Mutations in a minibinder against a bacterial Gcp-like domain-containing protein

Target sequence: MILLLMVNNEITYVGIAEGGIIRRAIEEKREVRRPELLKIIDSLTLPDKISGIIVFRGPGPFTGIRVAVSIANALSYALKIPIVGIKDEKNPEKLLEIGEEKLKKSPMDQILPFYDKEPHITFPKEKSINNKQ

Starting binder sequence: NEKEQREQLKFIAEFFLELLEIMREYVEKGKSYEEFEKDLKKIKKDMEKAFKKLFGGEDDEEFFEEVLDEFFNYVEYFFESYKEKKKQ

Folding the sequences together gives this model.
Amino acid sequence: MILLLMVNNEITYVGIAEGGIIRRAIEEKREVRRPELLKIIDSLTLPDKISGIIVFRGPGPFTGIRVAVSIANALSYALKIPIVGIKDEKNPEKLLEIGEEKLKKSPMDQILPFYDKEPHITFPKEKSINNKQ
Amino acid sequence: NEKEQREQLKFIAEFFLELLEIMREYVEKGKSYEEFEKDLKKIKKDMEKAFKKLFGGEDDEEFFEEVLDEFFNYVEYFFESYKEKKKQ
């Protein structure tokens, strides 16, 4: 099954697709500070049944997009499944169509968010965690 | 900046995988809820310290707090669901 994950300025949308068709979905009015994406995903399917992820990159709310993309990337990493990001398309069925085509051609390990505004993303002076490499 | 964002995402993903391993240990090894809760508290403290070393800016702080809330609220949700199933 394919996971569709979208946070935009209007809604949070989580969908499960199979055979090119959205089978189940939850659409909620967006609440910026409420961390519910993983609970919603778990309510729709067992995580082991997810074989690919399509995440909406934006445009949308700054923090909400970063969180959604981070959750999607974390799931992709943990489940060892492909992930693709789509910008601009808010219609879930078109998002699925475009995303499934991308999953065939060029799945990516990590998806970067697309912001409406220039984010103030900074790293610490020192990147001490890279010592593991 | 793209490289820095990818490193932030990798850090977050590796943290999530560590949380999943602890959840698995709880289920497979029969750890008590108190032992599970102690592990979570320690991990959360360690991650908060690591965040201060690795991330800067106000936007990063709000972002990281929401990611932590997502992960830890899910772990708590999973535990409550597992606990209810054992009673039934």
């Amino acid at each position: 099954m394919i996971l569709l994950l979208m946070v935009n300025n209007e809604i949070t949308y989580v969908g499960i697709a199979e055979g090119g068709i959205i089978r189940r979905a939850i659409e909620e009015k967006r609440e910026v500070r409420r961390p519910e994406l993983l609970k919603i995903i778990d309510s729709l399917t067992l995580p082991d049944k997810i074989s690919g992820i399509i995440v909406f990159r934006g445009p949308g709310p700054f923090t909400g997009i970063r969180v959604a993309v981070s959750i999607a990337n974390a799931l992709s990493y943990a489940l060892k499944i492909p992930i693709v990001g789509i910008k601009d398309e808010k219609n879930p069925e078109k998002l699925l169509e475009i995303g499934e085509e991308k999953l065939k051609k060029s799945p990516m390990d990590q998806i970067l968010p697309f912001y409406d505004k220039e984010p103030h993303i900074t790293f610490p002076k020192e990147k001490s965690i890279n010592n593991k490499q | 900046n793209e490289k820095e964002q990818r490193e932030q995402l990798k850090f977050i993903a590796e943290f999530f995988l560590e949380l999943l391993e602890i959840m698995r240990e709880y289920v497979e090894k029969g750890k008590s809820y108190e032992e599970f809760e102690k592990d979570l508290k320690k991990i959360k403290k360690d991650m908060e310290k690591a965040f201060k070393k690795l991330f800067g800016g106000e936007d990063d702080e709000e972002f990281f707090e929401e990611v932590l809330d997502e992960f830890f609220n899910y772990v708590e949700y999973f535990f409550e669901s597992y606990k209810e199933k054992k009673k039934q």

All structures and binding effects described here were predicted by computation, and none was measured.

The first step was Tyr74Leu, in the binder's third helix, where the tyrosine had packed against target Leu38 and Asp42 and hydrogen-bonded to the aspartate. The variant's predicted affinity was far lower than that of the starting design, which remained the running best. Leucine touched target Leu38 and Leu75 but left Asp42, and the first helix lost contacts with target Ser70 and Ala74. This site probably needs a side chain that can span both hydrophobic and polar surface.

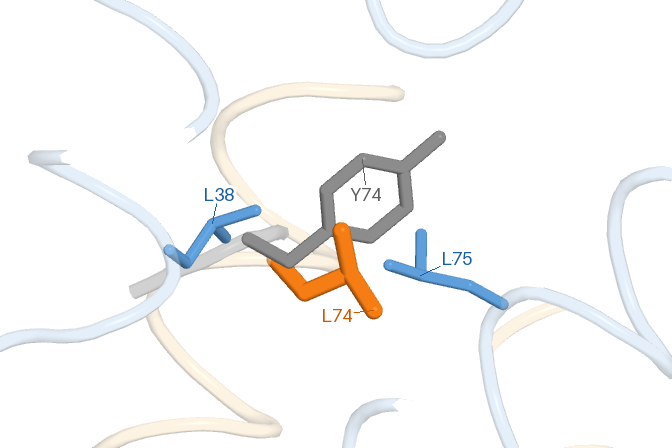
Tyr74Leu near target Leu38 and Leu75, with the old binder laid onto the new pose; in close-ups the old side chain is gray, the new one orange and target residues blue. These views use one predicted model apiece and draw its polar contacts as dashes; only those that persist from model to model count as bonds in the text.

Lys10Leu/Ile12Tyr changed the first helix, where Lys10 had grazed target Gln110 and Ile12 had rested on target Ser70. With both made, binding was expected to be much poorer. No reliable pose emerged. A tyrosine ring may be too bulky beside Ser70, but the two mutations could not be separated.

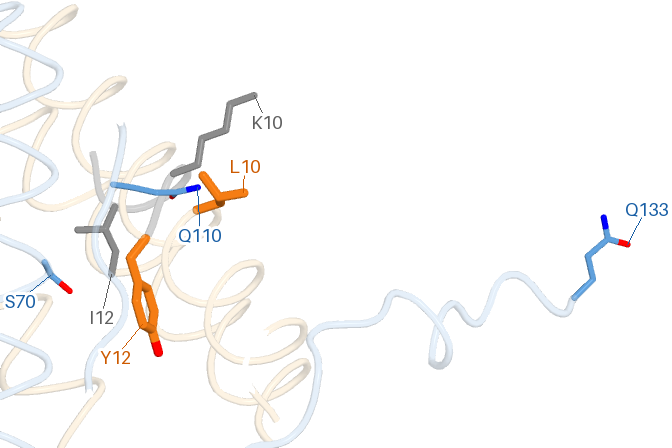
Lys10Leu/Ile12Tyr with target Ser70, Gln110 and Gln133.

Ile12Gly removed the side chain that lay against target Ser70. The binder bearing it was predicted to stick far worse than the running best, and it could not be placed with confidence. Glycine offers little packing surface and tends to destabilize helices, and either could account for the loss.

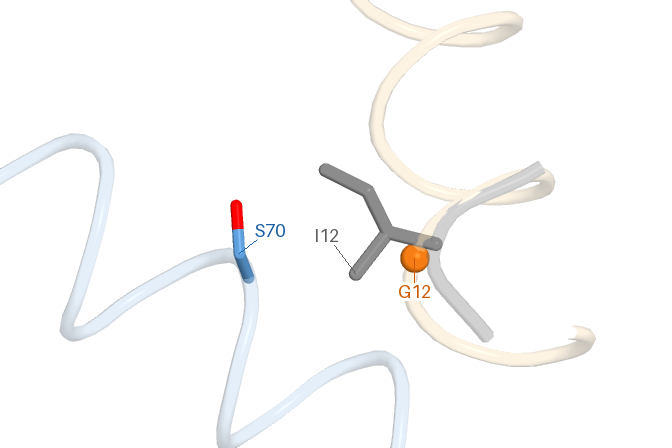
Ile12Gly and target Ser70, with the variant laid onto the earlier pose.

Gln8Thr replaced a first-helix residue that had hydrogen-bonded to target Arg66 and packed against target Phe123. Next to the running best, the variant was modelled to bind about equally well, and it was not kept. The shorter threonine retained Phe123 but lost the bond to Arg66, which therefore seemed dispensable.

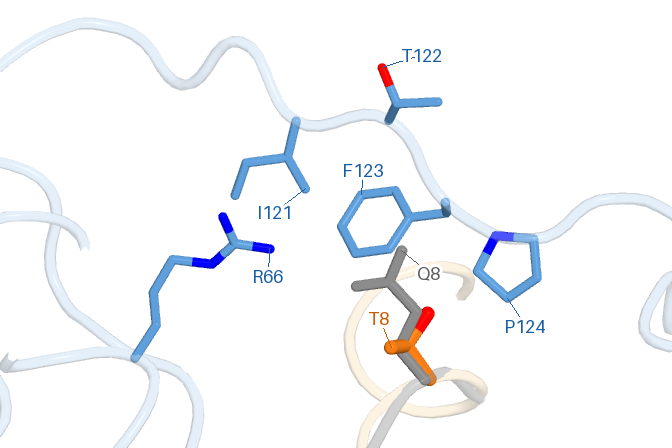
Gln8Thr with target Arg66 and Ile121 to Pro124.

Glu70Lys/Phe71His altered neighbours in the third helix. Glu70 had hydrogen-bonded to the backbone of target Glu36, Leu37 and Leu38, while Phe71 had packed on target Leu38 and Ile71. Predicted affinity fell far below the running best, with no dependable pose. A carboxylate can accept hydrogen bonds from backbone NH groups at the start of a helix, whereas lysine cannot, and histidine is more polar than phenylalanine. Either change could have been responsible.

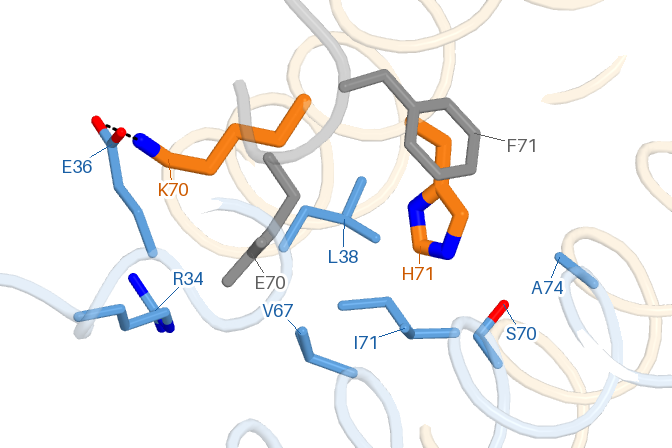
Glu70Lys/Phe71His with target residues including Glu36, Leu38 and Ile71.

Glu14Arg/Asp69Arg replaced acidic residues that had touched target Tyr77 and Pro35, respectively. With this pair, binding was expected to be better, and the variant became the running best. The pose shifted, and Arg14 made no lasting contact. Arg69 hydrogen-bonded to the backbone of target Pro35 and packed against target Arg34 despite their like charges. Its longer reach into that loop may have helped, though this step alone could not assign the credit.

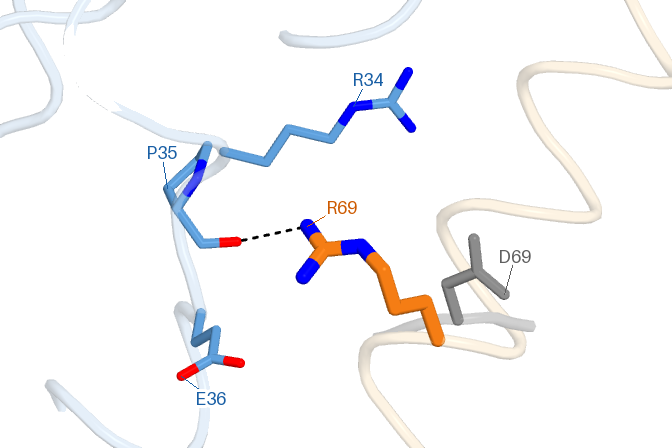
Asp69Arg with target Arg34, Pro35 and Glu36.

Gln5Arg changed a first-helix residue that had only brushed target Tyr115. The binder bearing it was predicted to hold the target far more weakly than the running best. The pose moved and the arginine found no stable partner. The contacts did not explain so large a loss.

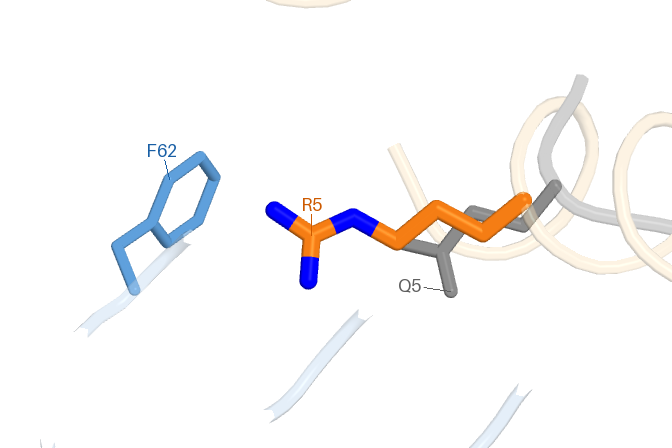
Gln5Arg and target Phe62, with the old binder laid onto the new pose.

Phe16Glu/Leu17Ala came next, in the first helix. Phe16 had sat against target Leu38, Ala74, Leu75 and Ala78, and Leu17 against target Tyr77 and Ala78. Compared with the running best, the variant was modelled to bind much worse. In a shifted pose, Glu16 hydrogen-bonded to target Ser70 and left both leucines, while Ala17 kept the old partners with a smaller side chain. Lost hydrophobic packing was the likely cause, though each mutation's share was unknown.

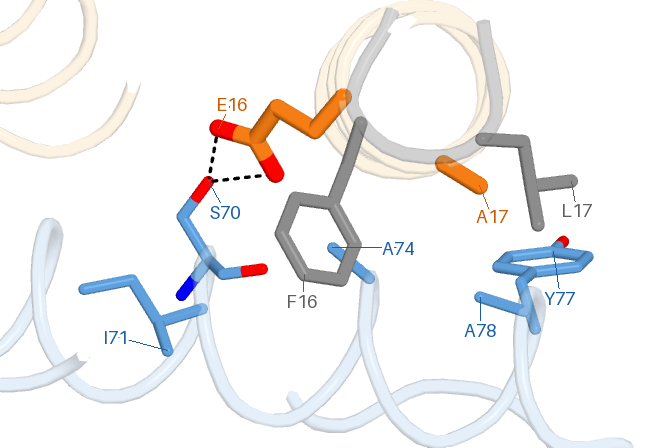
Phe16Glu/Leu17Ala with target Ser70, Ile71, Ala74, Tyr77 and Ala78, the old binder laid onto the new pose.

Glu70Asp shortened the binder residue that now bonded to the backbone of target Leu37 and Leu38 and packed against target Glu36, Leu37 and Ile71. Predicted affinity was far lower than for the running best. Aspartate kept those contacts, but the pose shifted, Arg69 left target Arg34, and binder Tyr77 lost its hydrogen bond to target Asp42. The shorter side chain may have reached the backbone only by pulling the binder out of position.

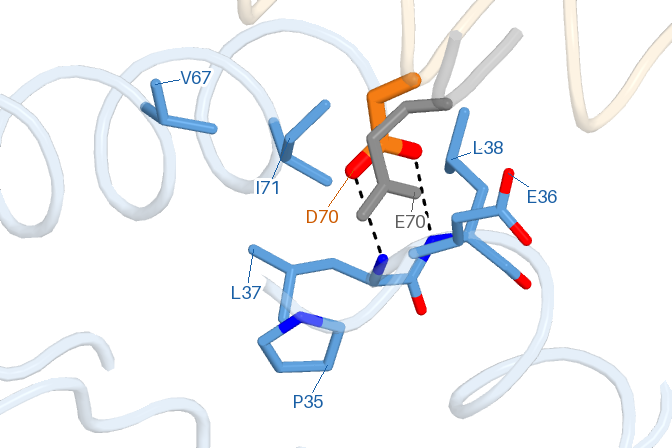
Glu70Asp with target Pro35 to Leu38, Val67 and Ile71.

Phe16Met replaced the ring lying on target Leu38, Ala74, Leu75 and Ala78. With this mutation, binding was expected to be much poorer. Methionine missed Ala78, and as the pose moved, Phe71 lost target Ile71 and binder Tyr77 lost its bond to target Asp42. Hydrophobicity alone was apparently insufficient, and the patch seemed to favor a broad, rigid ring.

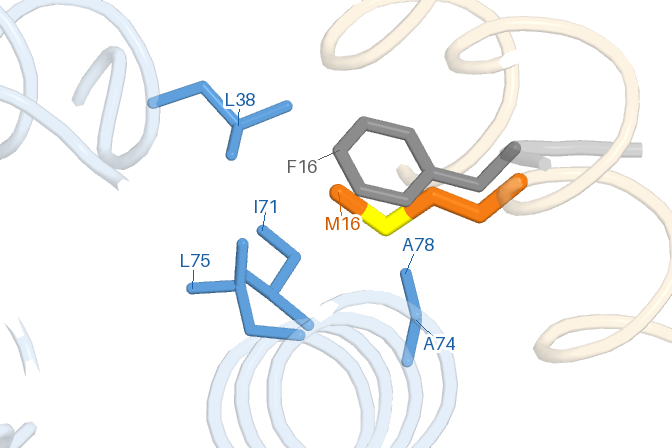
Phe16Met with target Leu38, Ile71, Ala74, Leu75 and Ala78.

Asp60Asn neutralized a third-helix residue that had formed a salt bridge with target Arg66. The binder bearing it was predicted to stick better than the running best and took its place, retaining Arg14 and Arg69. Asparagine hydrogen-bonded to Arg66 in a shifted pose. The contacts did not explain the gain, although removing a charge from this very acidic stretch of the binder may have eased internal repulsion.

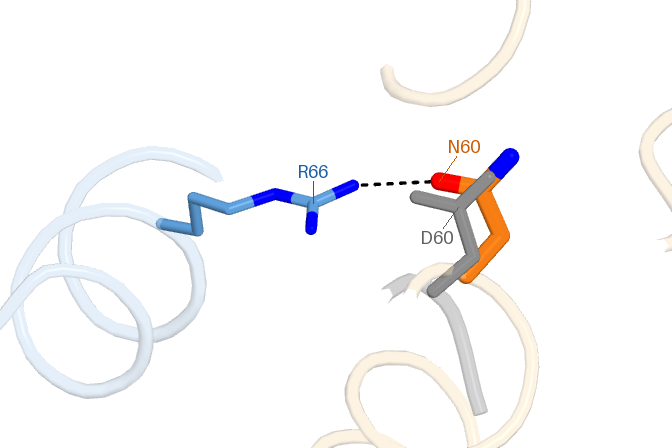
Asp60Asn and target Arg66, with the old binder laid onto the new pose.

In Ala13Gln/Glu70Asp, the alanine had packed on target Ala74 and Tyr77, and the glutamate had held the backbone of target Leu37 and Leu38. Next to the running best, the variant was modelled to bind far worse. Gln13 traded Ala74 for a hydrogen bond to the backbone of target Asn73. Asp70 kept its backbone bonds, but the pose shifted and Phe71 left target Ile71. Given its earlier effect alone, Glu70Asp was the likelier cause.

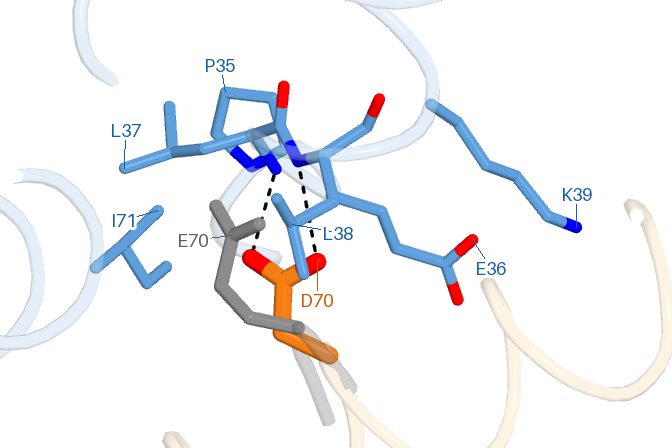
Glu70Asp with target Pro35 to Lys39 and Ile71, the old binder laid onto the new pose.

Arg14Glu restored the original residue where arginine had been skimming target Tyr77. Predicted affinity was similar to the running best, so Arg14 stayed. Glutamate packed against that tyrosine again, to no evident benefit. This suggested that Asp69Arg had supplied most of the earlier paired gain.

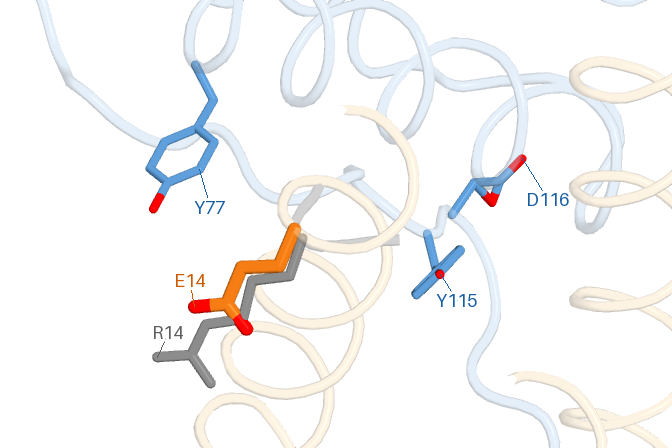
Arg14Glu with target Tyr77, Tyr115 and Asp116.

Lys10Arg/Glu70Asp changed the lysine now resting on target Pro113, along with the glutamate bonded to the backbone of target Leu37 and Leu38. With both made, binding was expected to be poorer. Arg10 had no steady partner, and Asp70 again preserved the local contacts in a shifted pose. The shorter acid was once more the probable liability, although this loss was smaller than the earlier ones.

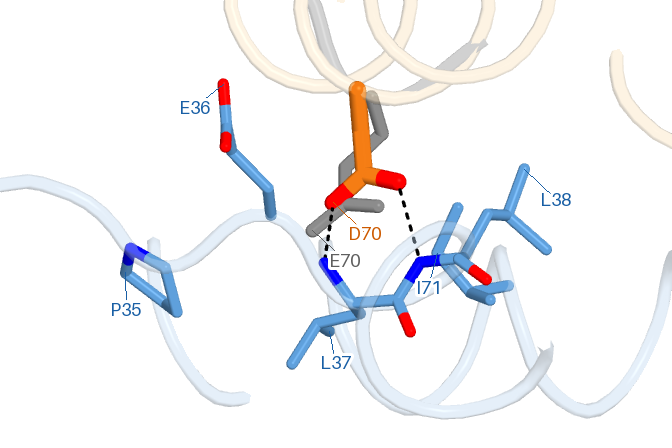
Glu70Asp with target Pro35 to Leu38 and Ile71, the old binder laid onto the new pose.

Gln5Glu/Ala13Gln replaced a glutamine with no consistent target contact and the alanine lying on target Ala74 and Tyr77. The binder bearing them was predicted to stick about as well as the running best and was not carried forward. Glu5 hydrogen-bonded to target Tyr115 and Gln13 to the backbone of target Asn73, while Arg69 left target Arg34. Gains and losses may have cancelled, but glutamine at binder position 13 appeared tolerable in this pairing.

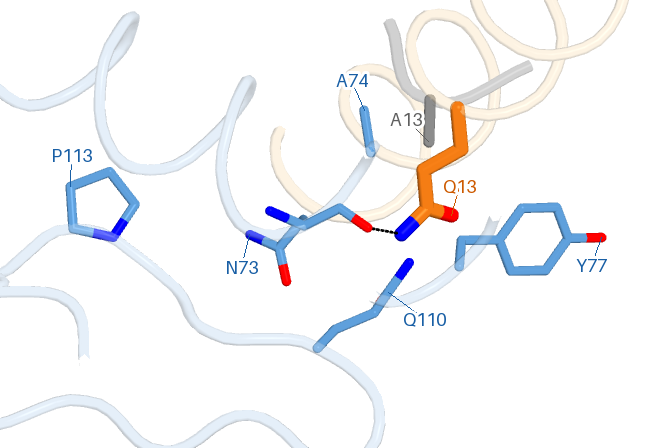
Ala13Gln with target Asn73, Ala74, Tyr77, Gln110 and Pro113.

Lys10Arg was then made alone, replacing the lysine on target Pro113. Next to the running best, the variant was modelled to bind about equally well, and the lysine stayed. Arginine packed on target Tyr115 and formed a salt bridge with target Asp116, perhaps too exposed to add much. This pointed to Glu70Asp as the source of the loss when the two were combined.

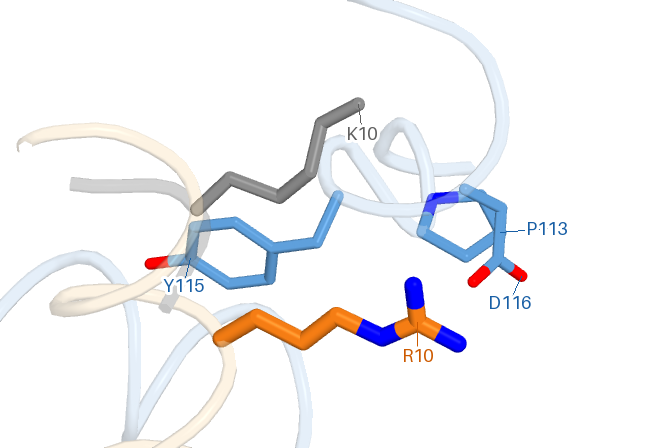
Lys10Arg with target Pro113, Tyr115 and Asp116.

Ile12Gln/Tyr77Asp replaced the isoleucine on target Ser70 and the binder's third-helix tyrosine, which had packed on target Lys39 and Asp42 and hydrogen-bonded to the latter. Predicted affinity was far below the running best, and no trustworthy pose was found. Aspartate could repel target Asp42, and glutamine made a hydrophobic contact position polar, so either may have done the damage.

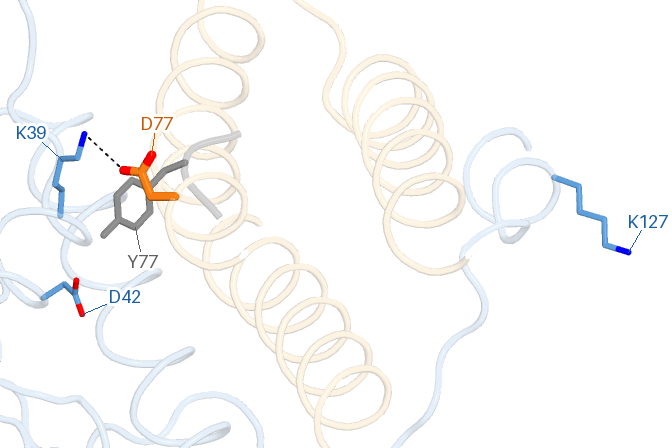
Tyr77Asp with target Lys39, Asp42 and Lys127.

The best design overall was Glu14Arg/Asp60Asn/Asp69Arg. It had a confidently modelled interface and was predicted to bind far better than the starting design.

Final binder sequence: NEKEQREQLKFIARFFLELLEIMREYVEKGKSYEEFEKDLKKIKKDMEKAFKKLFGGEDNEEFFEEVLREFFNYVEYFFESYKEKKKQ

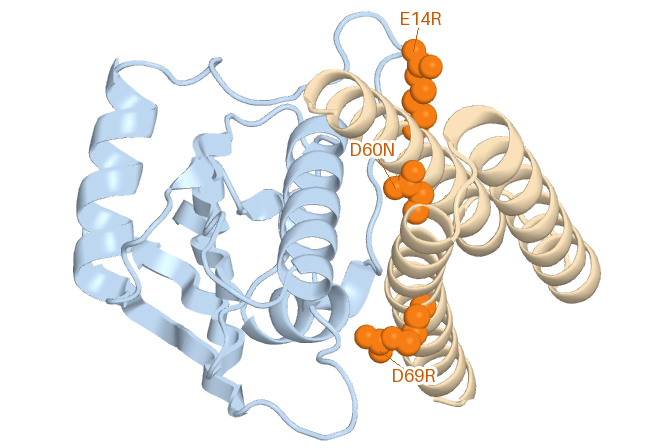
The final complex, with the target pale blue, the binder pale orange and side chains that differ from the start as orange spheres.

The predictions favored a binder whose first and third helices covered the target's helical surface around Leu38 and from Arg66 to Ala78. On the binder, they favored phenylalanine at 16 for the hydrophobic patch, isoleucine at 12 against target Ser70, full-length glutamate at 70 for the backbone of target Leu37 and Leu38, and tyrosine at 74 beside target Leu38 and Asp42. Binder Leu9, Leu17, Phe63, Phe71 and Tyr77 completed the packing, but none was tested alone. Neutral asparagine at 60 was preferred opposite target Arg66, as, probably, was arginine at 69 beside target Arg34. Binder positions 8, 10 and 14 tolerated the single mutations tried. The predictions argued against Gln5Arg and against shrinking binder residues 12, 16, 70 or 74, even when the replacement kept the same charge or stayed hydrophobic.